The target is a restriction endonuclease domain-containing protein.

Target sequence: MTQSPLCQYLSQWAKLEPQRCRQRNSRSFEVIYQGDWYSVADYPGSHGMIIAAVLDSCQQRQISCSFEYVPQSLDTPDKLQISCQSDRVIQHQDPEILTKIPEFLLEQYLIALKENQTVAQCS

Starting nanobody (VHH), numbered sequentially along its chain: QVQLQESGGGLVQAGGSLRLSCAASGIPIIFFNVAWYRQTPGKQRERIAIIDSDGSTDYVDSVKGRFTISRDDAKNTMYLQMNSLIPEDTAVYYCNLGLYPGKSAPEFWGRGTQVTVSS

The two are predicted to dock like this:
């Protein structure tokens, strides 16, 4: 039973922040947005909600997250640039980039979240 | 930081046309329903047009046949083409991104652009 990358990241999020993400089964989750819980899964209809929930979490935690989508020509894969809590910009170029935005953004958020946990332990 | 920025408003004579644009940054619009609202002083903000992510549209009766909503997901921009304008169309126009109709849904608003239609 193999989870998609997005589901793997959602599972990690639920373990790290159960107050913001909860796992219901291997493919079904809940995320919090502005105080309310919403059901999500790895399908296109959930992608906007997952993105919104991650950005809301960034705002609540004062994590600076931004991304920029740069469409390209028919024969050139679209570009996505992500910056999350870092002065480095992570760049993706992928023919299916729109379907992967949620997993790329959530990955960067989880990296920033783990970095903040490490700093808190040292203080 | 999600930002929506309207442009294309201004003063136009009755019978004229304007094209409003709304550029989004910080979030891809492809996952959202796109809507235009307008508000006149002393009245509640009114949704006048909506286009969902699959391209289905709906309009209030007062603008049907005159206004056309569209989206360009690759440019992360939405549009409202306003034709055959009448003085009653004078209002502040707002763009909106939303996932669901109803409360607590993820929703983002522009700052608004003034449209004034003179007789």
């Amino acid at each position: 039973m193999t989870q998609s990358p997005l589901c793997q990241y959602l599972s990690q999020w639920a373990k790290l922040e159960p107050q913001r993400c909860r796992q219901r089964n291997s493919r079904s989750f809940e995320v919090i947005y502005q105080g309310d819980w919403y059901s999500v899964a790895d399908y296109p209809g959930s992608h906007g909600m997952i993105i919104a929930a991650v950005l809301d979490s960034c705002q609540q935690r004062q994590i600076s997250c931004s991304f920029e989508y740069v469409p390209q020509s028919l024969d050139t894969p679209d570009k996505l640039q992500i910056s999350c809590q870092s002065d480095r910009v992570i760049q993706h170029q992928d023919p299916e980039i729109l379907t992967k935005i949620p997993e790329f953004l959530l990955e960067q958020y989880l990296i920033a979240l783990k970095e903040n946990q490490t700093v808190a332990q040292c203080s | 930081q999600v930002q929506l920025q309207e442009s294309g408003g201004g003063l136009v004579q009755a019978g004229g046309s304007l094209r409003l644009s709304c550029a989004a940054s910080g979030i891809p619009i492809i996952f959202f329903n796109v809507a235009w609202y307008r508000q006149t002083p002393g009245k509640q903000r009114e949704r006048i047009a909506i286009i969902d992510s699959d391209g289905s549209t709906d309009y209030v009766d007062s603008v049907k046949g005159r206004f056309t909503i569209s989206r360009d997901d690759a440019k992360n921009t939405m549009y409202l083409q306003m034709n055959s304008l009448i003085p009653e169309d004078t209002a502040v126009y707002y763009c909106n991104l939303g996932l669901y109709p109803g409360k607590s849904a993820p929703e983002f608003w522009g700052r608004g652009t003034q449209v004034t239609v003179s007789s």

All structures and binding outcomes here are computed, and none has been measured.

## Candidate 1

The predicted binding call for G26L+P28Y+F31V+A105V is a large loss against the starting design, which serves as the reference. In the reference, CDR1 residue P28 rests on target F67 and I101, while binder F31 covers target H47, G48 and I51. The candidate cannot be placed reliably, so the responsible swap is unknown.

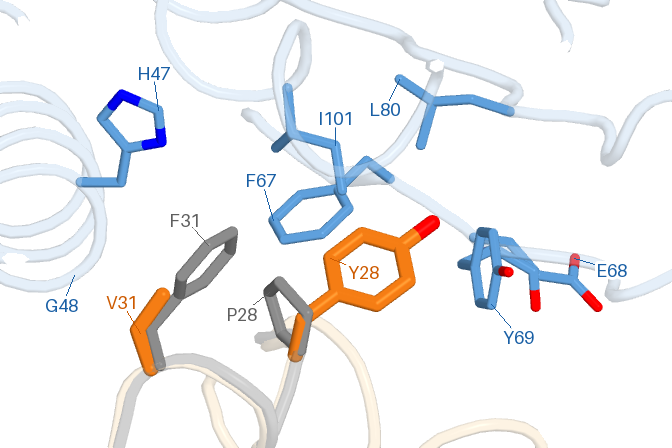
F31V and P28Y are laid onto the reference pose near target H47, G48, F67 and I101, with old side chains gray, new ones orange and target residues blue. Here and below, any dashes link polar atoms that lie close in one sampled model; a bond that most other predictions lack is treated as absent in the text.

## Candidate 2

F31L+G98A+Y100F+P106L is compared with the reference, and its predicted binding is judged far worse. Besides shrinking binder F31, it alters CDR3, where Y100 meets target M49, P106 sits among target Y33, Y38, M49 and A52, and G98 has no stable contact. No dependable pose emerges, perhaps because both loops are disturbed.

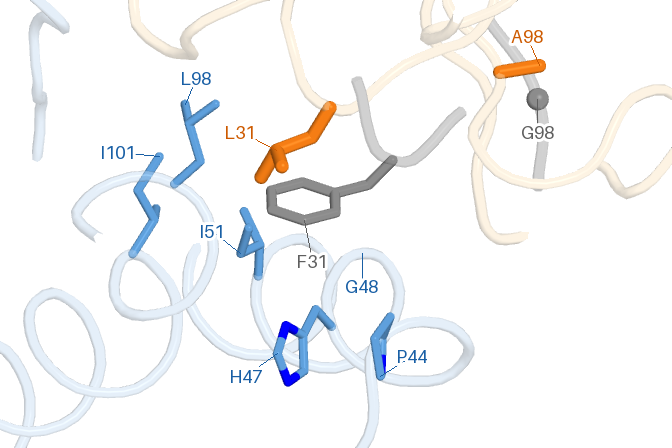
F31L and G98A are shown with target H47, G48, I51 and L98.

## Candidate 3

Checked in silico, A105V alone looks like a downgrade. CDR3 residue A105 only grazes target Y33 and Y38. A branched valine may crowd this spot or bend the loop, but its placement is too uncertain to tell.

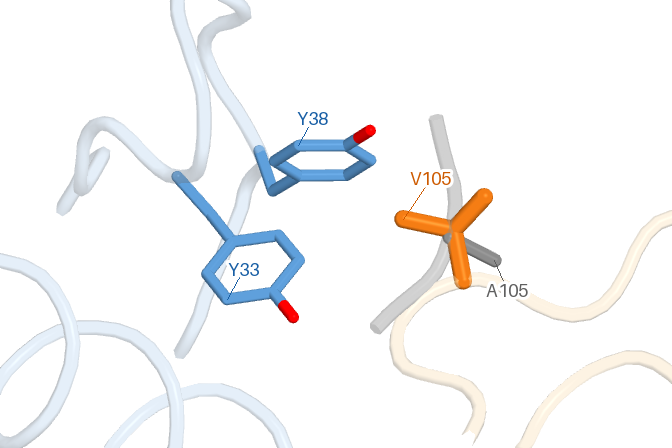
A105V is shown beside target Y33 and Y38.

## Candidate 4

Once D52N is introduced, the nanobody is predicted to bind more weakly. The swap removes a negative charge from a CDR2 residue with no lasting target contact. The candidate has no reliable pose, and the contacts do not explain the loss.

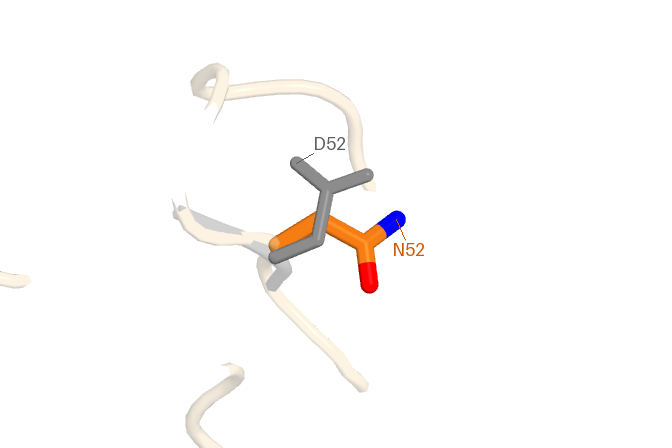
D52N is shown with no target residue close enough to draw.

## Candidate 5

Against the target, S104K is predicted to perform far better than the reference. CDR3 residue S104 hydrogen-bonds to target D36 and makes a backbone hydrogen bond with target Y38. Lysine replaces these with a salt bridge to D36, and this charge pairing plausibly drives the gain. Elsewhere, binder F31 picks up target T99, while binder Y100 leaves target M49. The candidate becomes the reference.

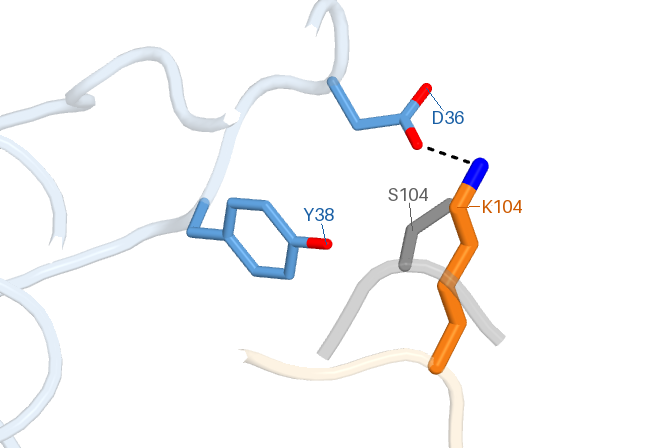
S104K is shown with target D36 and Y38.

## Candidate 6

The computed call for G26N+F31M+Y100V+P106E is a large loss. Binder G26 and Y100 only brush the target, whereas F31 lies against target H47, I51, T99 and P102, and P106 against target Y33, M49 and A52. Removing the aromatic ring or bringing glutamate to a largely nonpolar patch could be costly, although no trustworthy pose confirms either.

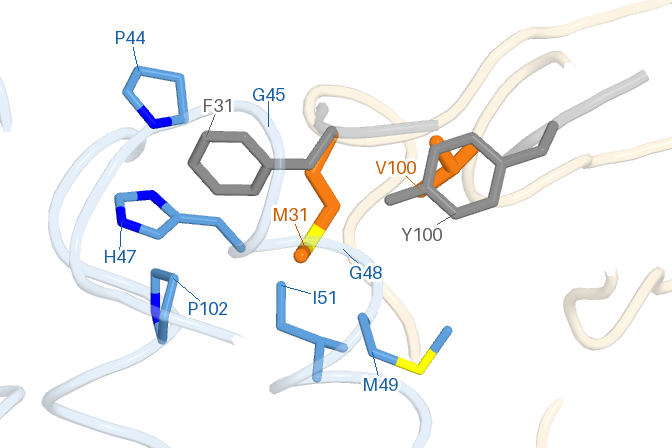
F31M and Y100V are laid onto the reference pose near target G45, H47, I51 and P102.

## Candidate 7

Set against the reference, S53I is judged about equivalent in predicted binding. CDR2 residue S53 has no consistent partner, while isoleucine reaches target P44. The added nonpolar contact brings no evident benefit, and the swap is not kept.

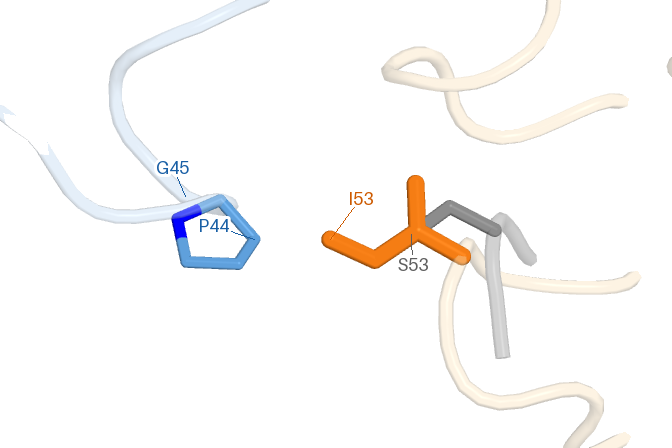
S53I is shown with target P44 and G45.

## Candidate 8

In silico, G26I+L99V+K103D+P106V looks like an upgrade. In CDR1, I26 packs against target L55, which glycine only skims. In CDR3, V99 keeps target G48 but gives up M49, and V106 keeps target Y33 and M49 while trading A52 for Y38. Binder position 103 makes no persistent contact with either charge.

Binder P101 and K104 also settle against target Y38, which is now the lysine's steady partner. Improved nonpolar packing in both loops may explain the gain, but no single swap can be credited. All four join S104K in the new reference.

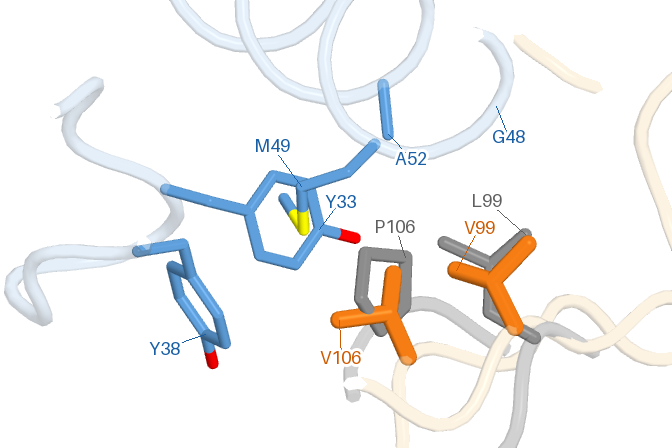
P106V and L99V are shown with target Y33, Y38, G48, M49 and A52.

## Candidate 9

With V99D introduced, the nanobody is expected to bind far more weakly. Binder V99 sits against G48 in a target helix, and aspartate exchanges that packing for a hydrogen bond to the backbone of target M49. The bond probably fails to repay the cost of stripping water from a charged group.

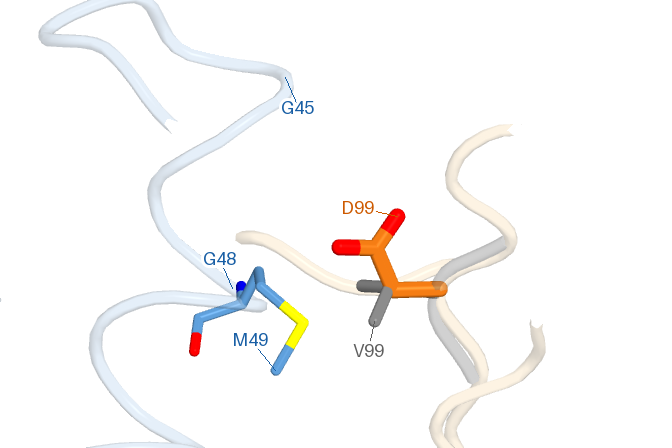
V99D is shown with target G45, G48 and M49.

## Candidate 10

V99N is modelled as performing far worse than the reference. Asparagine keeps the contact with target G48 and hydrogen-bonds to the backbone of target G45. Binder I27 gains target I51, while framework residue N76 loses target F67. Since neutral asparagine also fares badly, polarity at binder position 99 seems a likelier problem than charge alone.

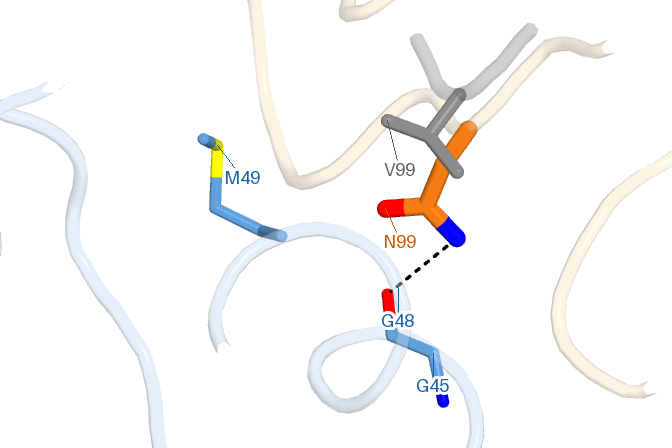
V99N is shown with target G45, G48 and M49.

## Candidate 11

The predicted call for I26P+F31W+K104M+F108V is a large loss. The swaps replace binder I26 on target L55, enlarge the ring beside target H47 and I51, and remove the lysine on target Y38. Binder F108 has only glancing contact with target Y33 and A52. Proline may distort CDR1 or tryptophan may be too bulky, but without a credible pose the cause stays open.

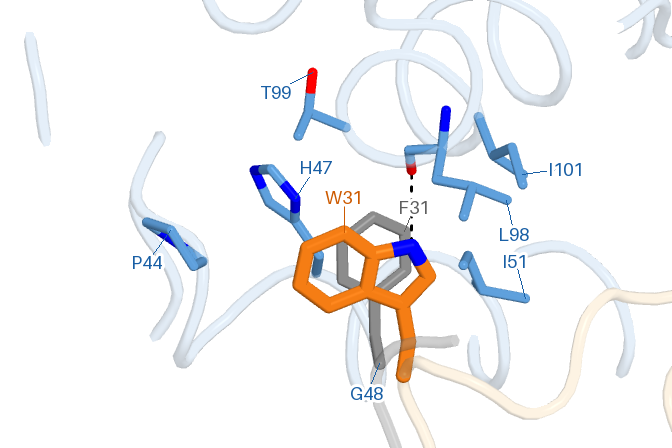
F31W is shown with target H47, G48, I51, T99 and I101.

## Candidate 12

Weighed against the reference, I30N+F31I+F32M+V99I is judged far worse in computed binding. In the reference, binder I30 meets target L98, F31 lies across target H47, I51, T99 and P102, and binder F32 and V99 share target G48. The candidate cannot be positioned with confidence. Eroding the nonpolar, aromatic face of CDR1 is a plausible cause, though the swaps cannot be separated.

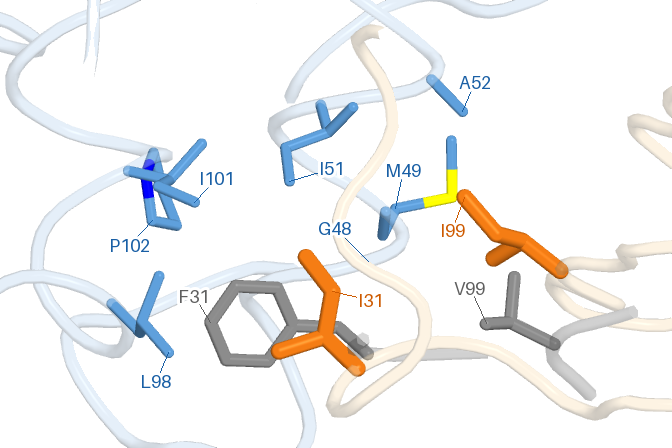
F31I and V99I are shown with target G48, M49, I51 and P102.

## Candidate 13

Checked computationally, I26T+I30W+P101I+V106I looks like a severe downgrade. Every replaced residue makes a packing contact: I26 with target L55, I30 with target L98, and both P101 and V106 with target Y38. Added bulk or the loss of proline's rigidity may spoil the fit, but the new contacts are unresolved.

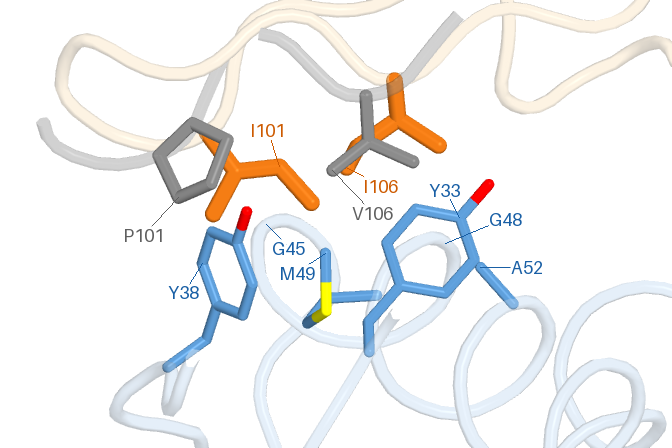
V106I and P101I are shown with target Y33, Y38, M49 and A52.

## Candidate 14

Once I26G+I30L+D52N+V106P is introduced, predicted binding becomes far weaker. Binder G26 merely grazes target L55 and F67, and P106 meets target A52 in place of Y38. Binder L30 still reaches target L98, and N52 has no stable partner.

Binder P101 also loses target Y38 and N76 loses target F67, although binder I27 and F31 gain target I51 and I101, respectively. Thinner packing on L55 and Y38 may contribute, as may D52N, which is unfavorable alone in the starting design.

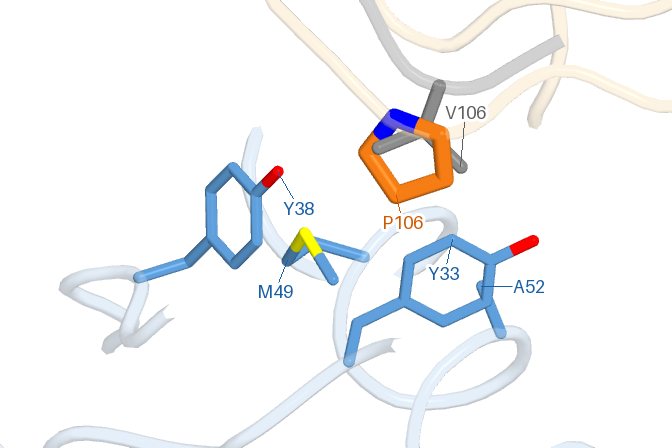
V106P is shown with target Y33, Y38, M49 and A52.

## Candidate 15

Against the target, K104G is expected to perform far worse than the reference. Binder K104 lies along target Y38, whereas glycine holds no contact. Binder V106 loses Y38 too, although I27 gains target I51. The lysine side chain thus appears to supply packing and help seat CDR3, which a flexible glycine may loosen.

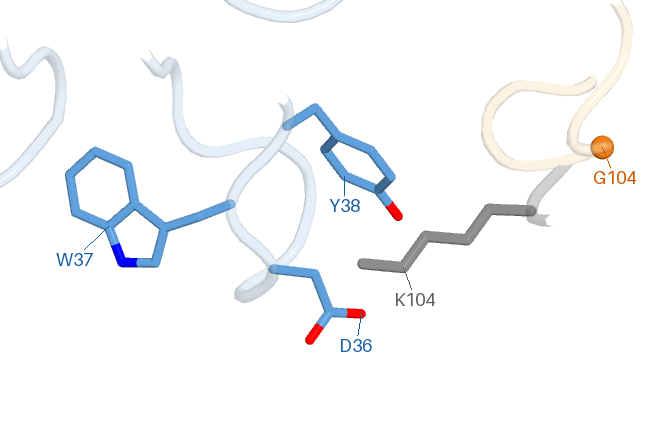
K104G is shown with target D36, W37 and Y38.

## Candidate 16

The modelled call for F32R is a large loss. CDR1 residue F32 rests on target G48, where the absence of a side chain lets a ring approach the helix closely. Charged, flexible arginine probably suits that surface poorly, though no firm pose is obtained.

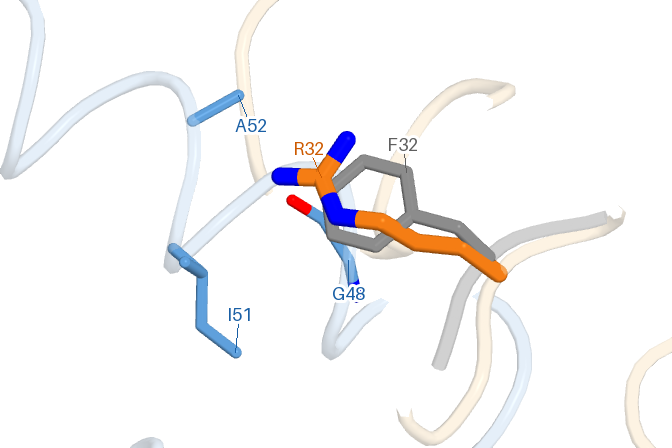
F32R is laid onto the reference pose near target G48, I51 and A52.

## Candidate 17

Compared with the reference, I26G+F31Y+S53T+V106I is judged far worse in predicted binding. Binder G26 gives up target L55, I106 retains only a light touch on target Y33, and T53 has no steady partner. Binder Y31 contacts target H47, G48, I51 and I101 and hydrogen-bonds to the backbone of target L98.

The pose shifts: binder I27 gains target F67 and V99 gains target Y33 and M49, while binder P28, A74 and N76 lose target I51, Y69 and F67, respectively. The lost packing may outweigh these gains, but no swap is isolated.

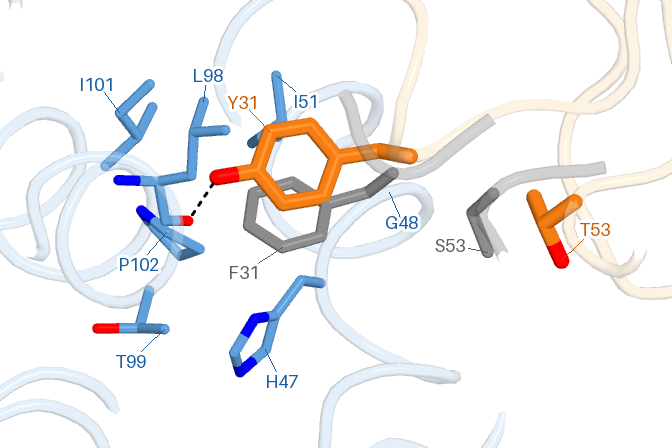
F31Y and S53T are shown with target H47, G48, I51, L98 and I101.

## Final design and target preferences

The best design is candidate 8, which carries G26I+L99V+K103D+S104K+P106V relative to the start. It is predicted to bind far better than the starting nanobody, with moderate confidence in the modelled interface.

Final sequence: QVQLQESGGGLVQAGGSLRLSCAASIIPIIFFNVAWYRQTPGKQRERIAIIDSDGSTDYVDSVKGRFTISRDDAKNTMYLQMNSLIPEDTAVYYCNLGVYPGDKAVEFWGRGTQVTVSS

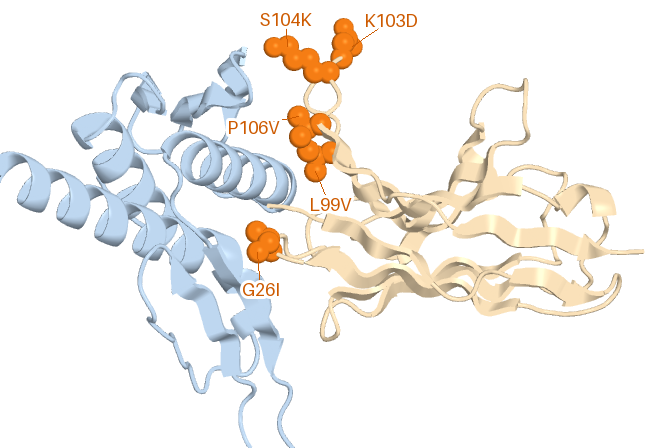
The final complex shows the target in pale blue and the binder in pale orange, with side chains that differ from the start as orange spheres.

The predictions favor a nonpolar CDR1, with I26 and I27 on target L55, P28 on target I51, F67 and I101, and I30 on target L98. Binder F31 spans target H47, I51, T99 and P102, and F32 covers target G48. Every candidate replacing F31 fares far worse, though always alongside other swaps. From the framework, Q1 hydrogen-bonds to target Q59, A74 meets target Y69, and N76 meets target F67.

In CDR3, they favor a nonpolar residue such as valine at 99 against target G48, with binder P101, K104 and V106 gathered around target Y38 and V106 also reaching target Y33 and M49. Lysine at 104 is the best-supported single choice, probably because it offers both a long chain for packing and a positive charge near target D36.

The predictions argue against polar residues at binder position 99, even when they add a hydrogen bond, and against arginine at 32 or glycine at 104. Valine at 105 and asparagine at 52 carry smaller predicted penalties. Overall, they favor preserving close nonpolar packing in both loops while keeping the lysine at 104.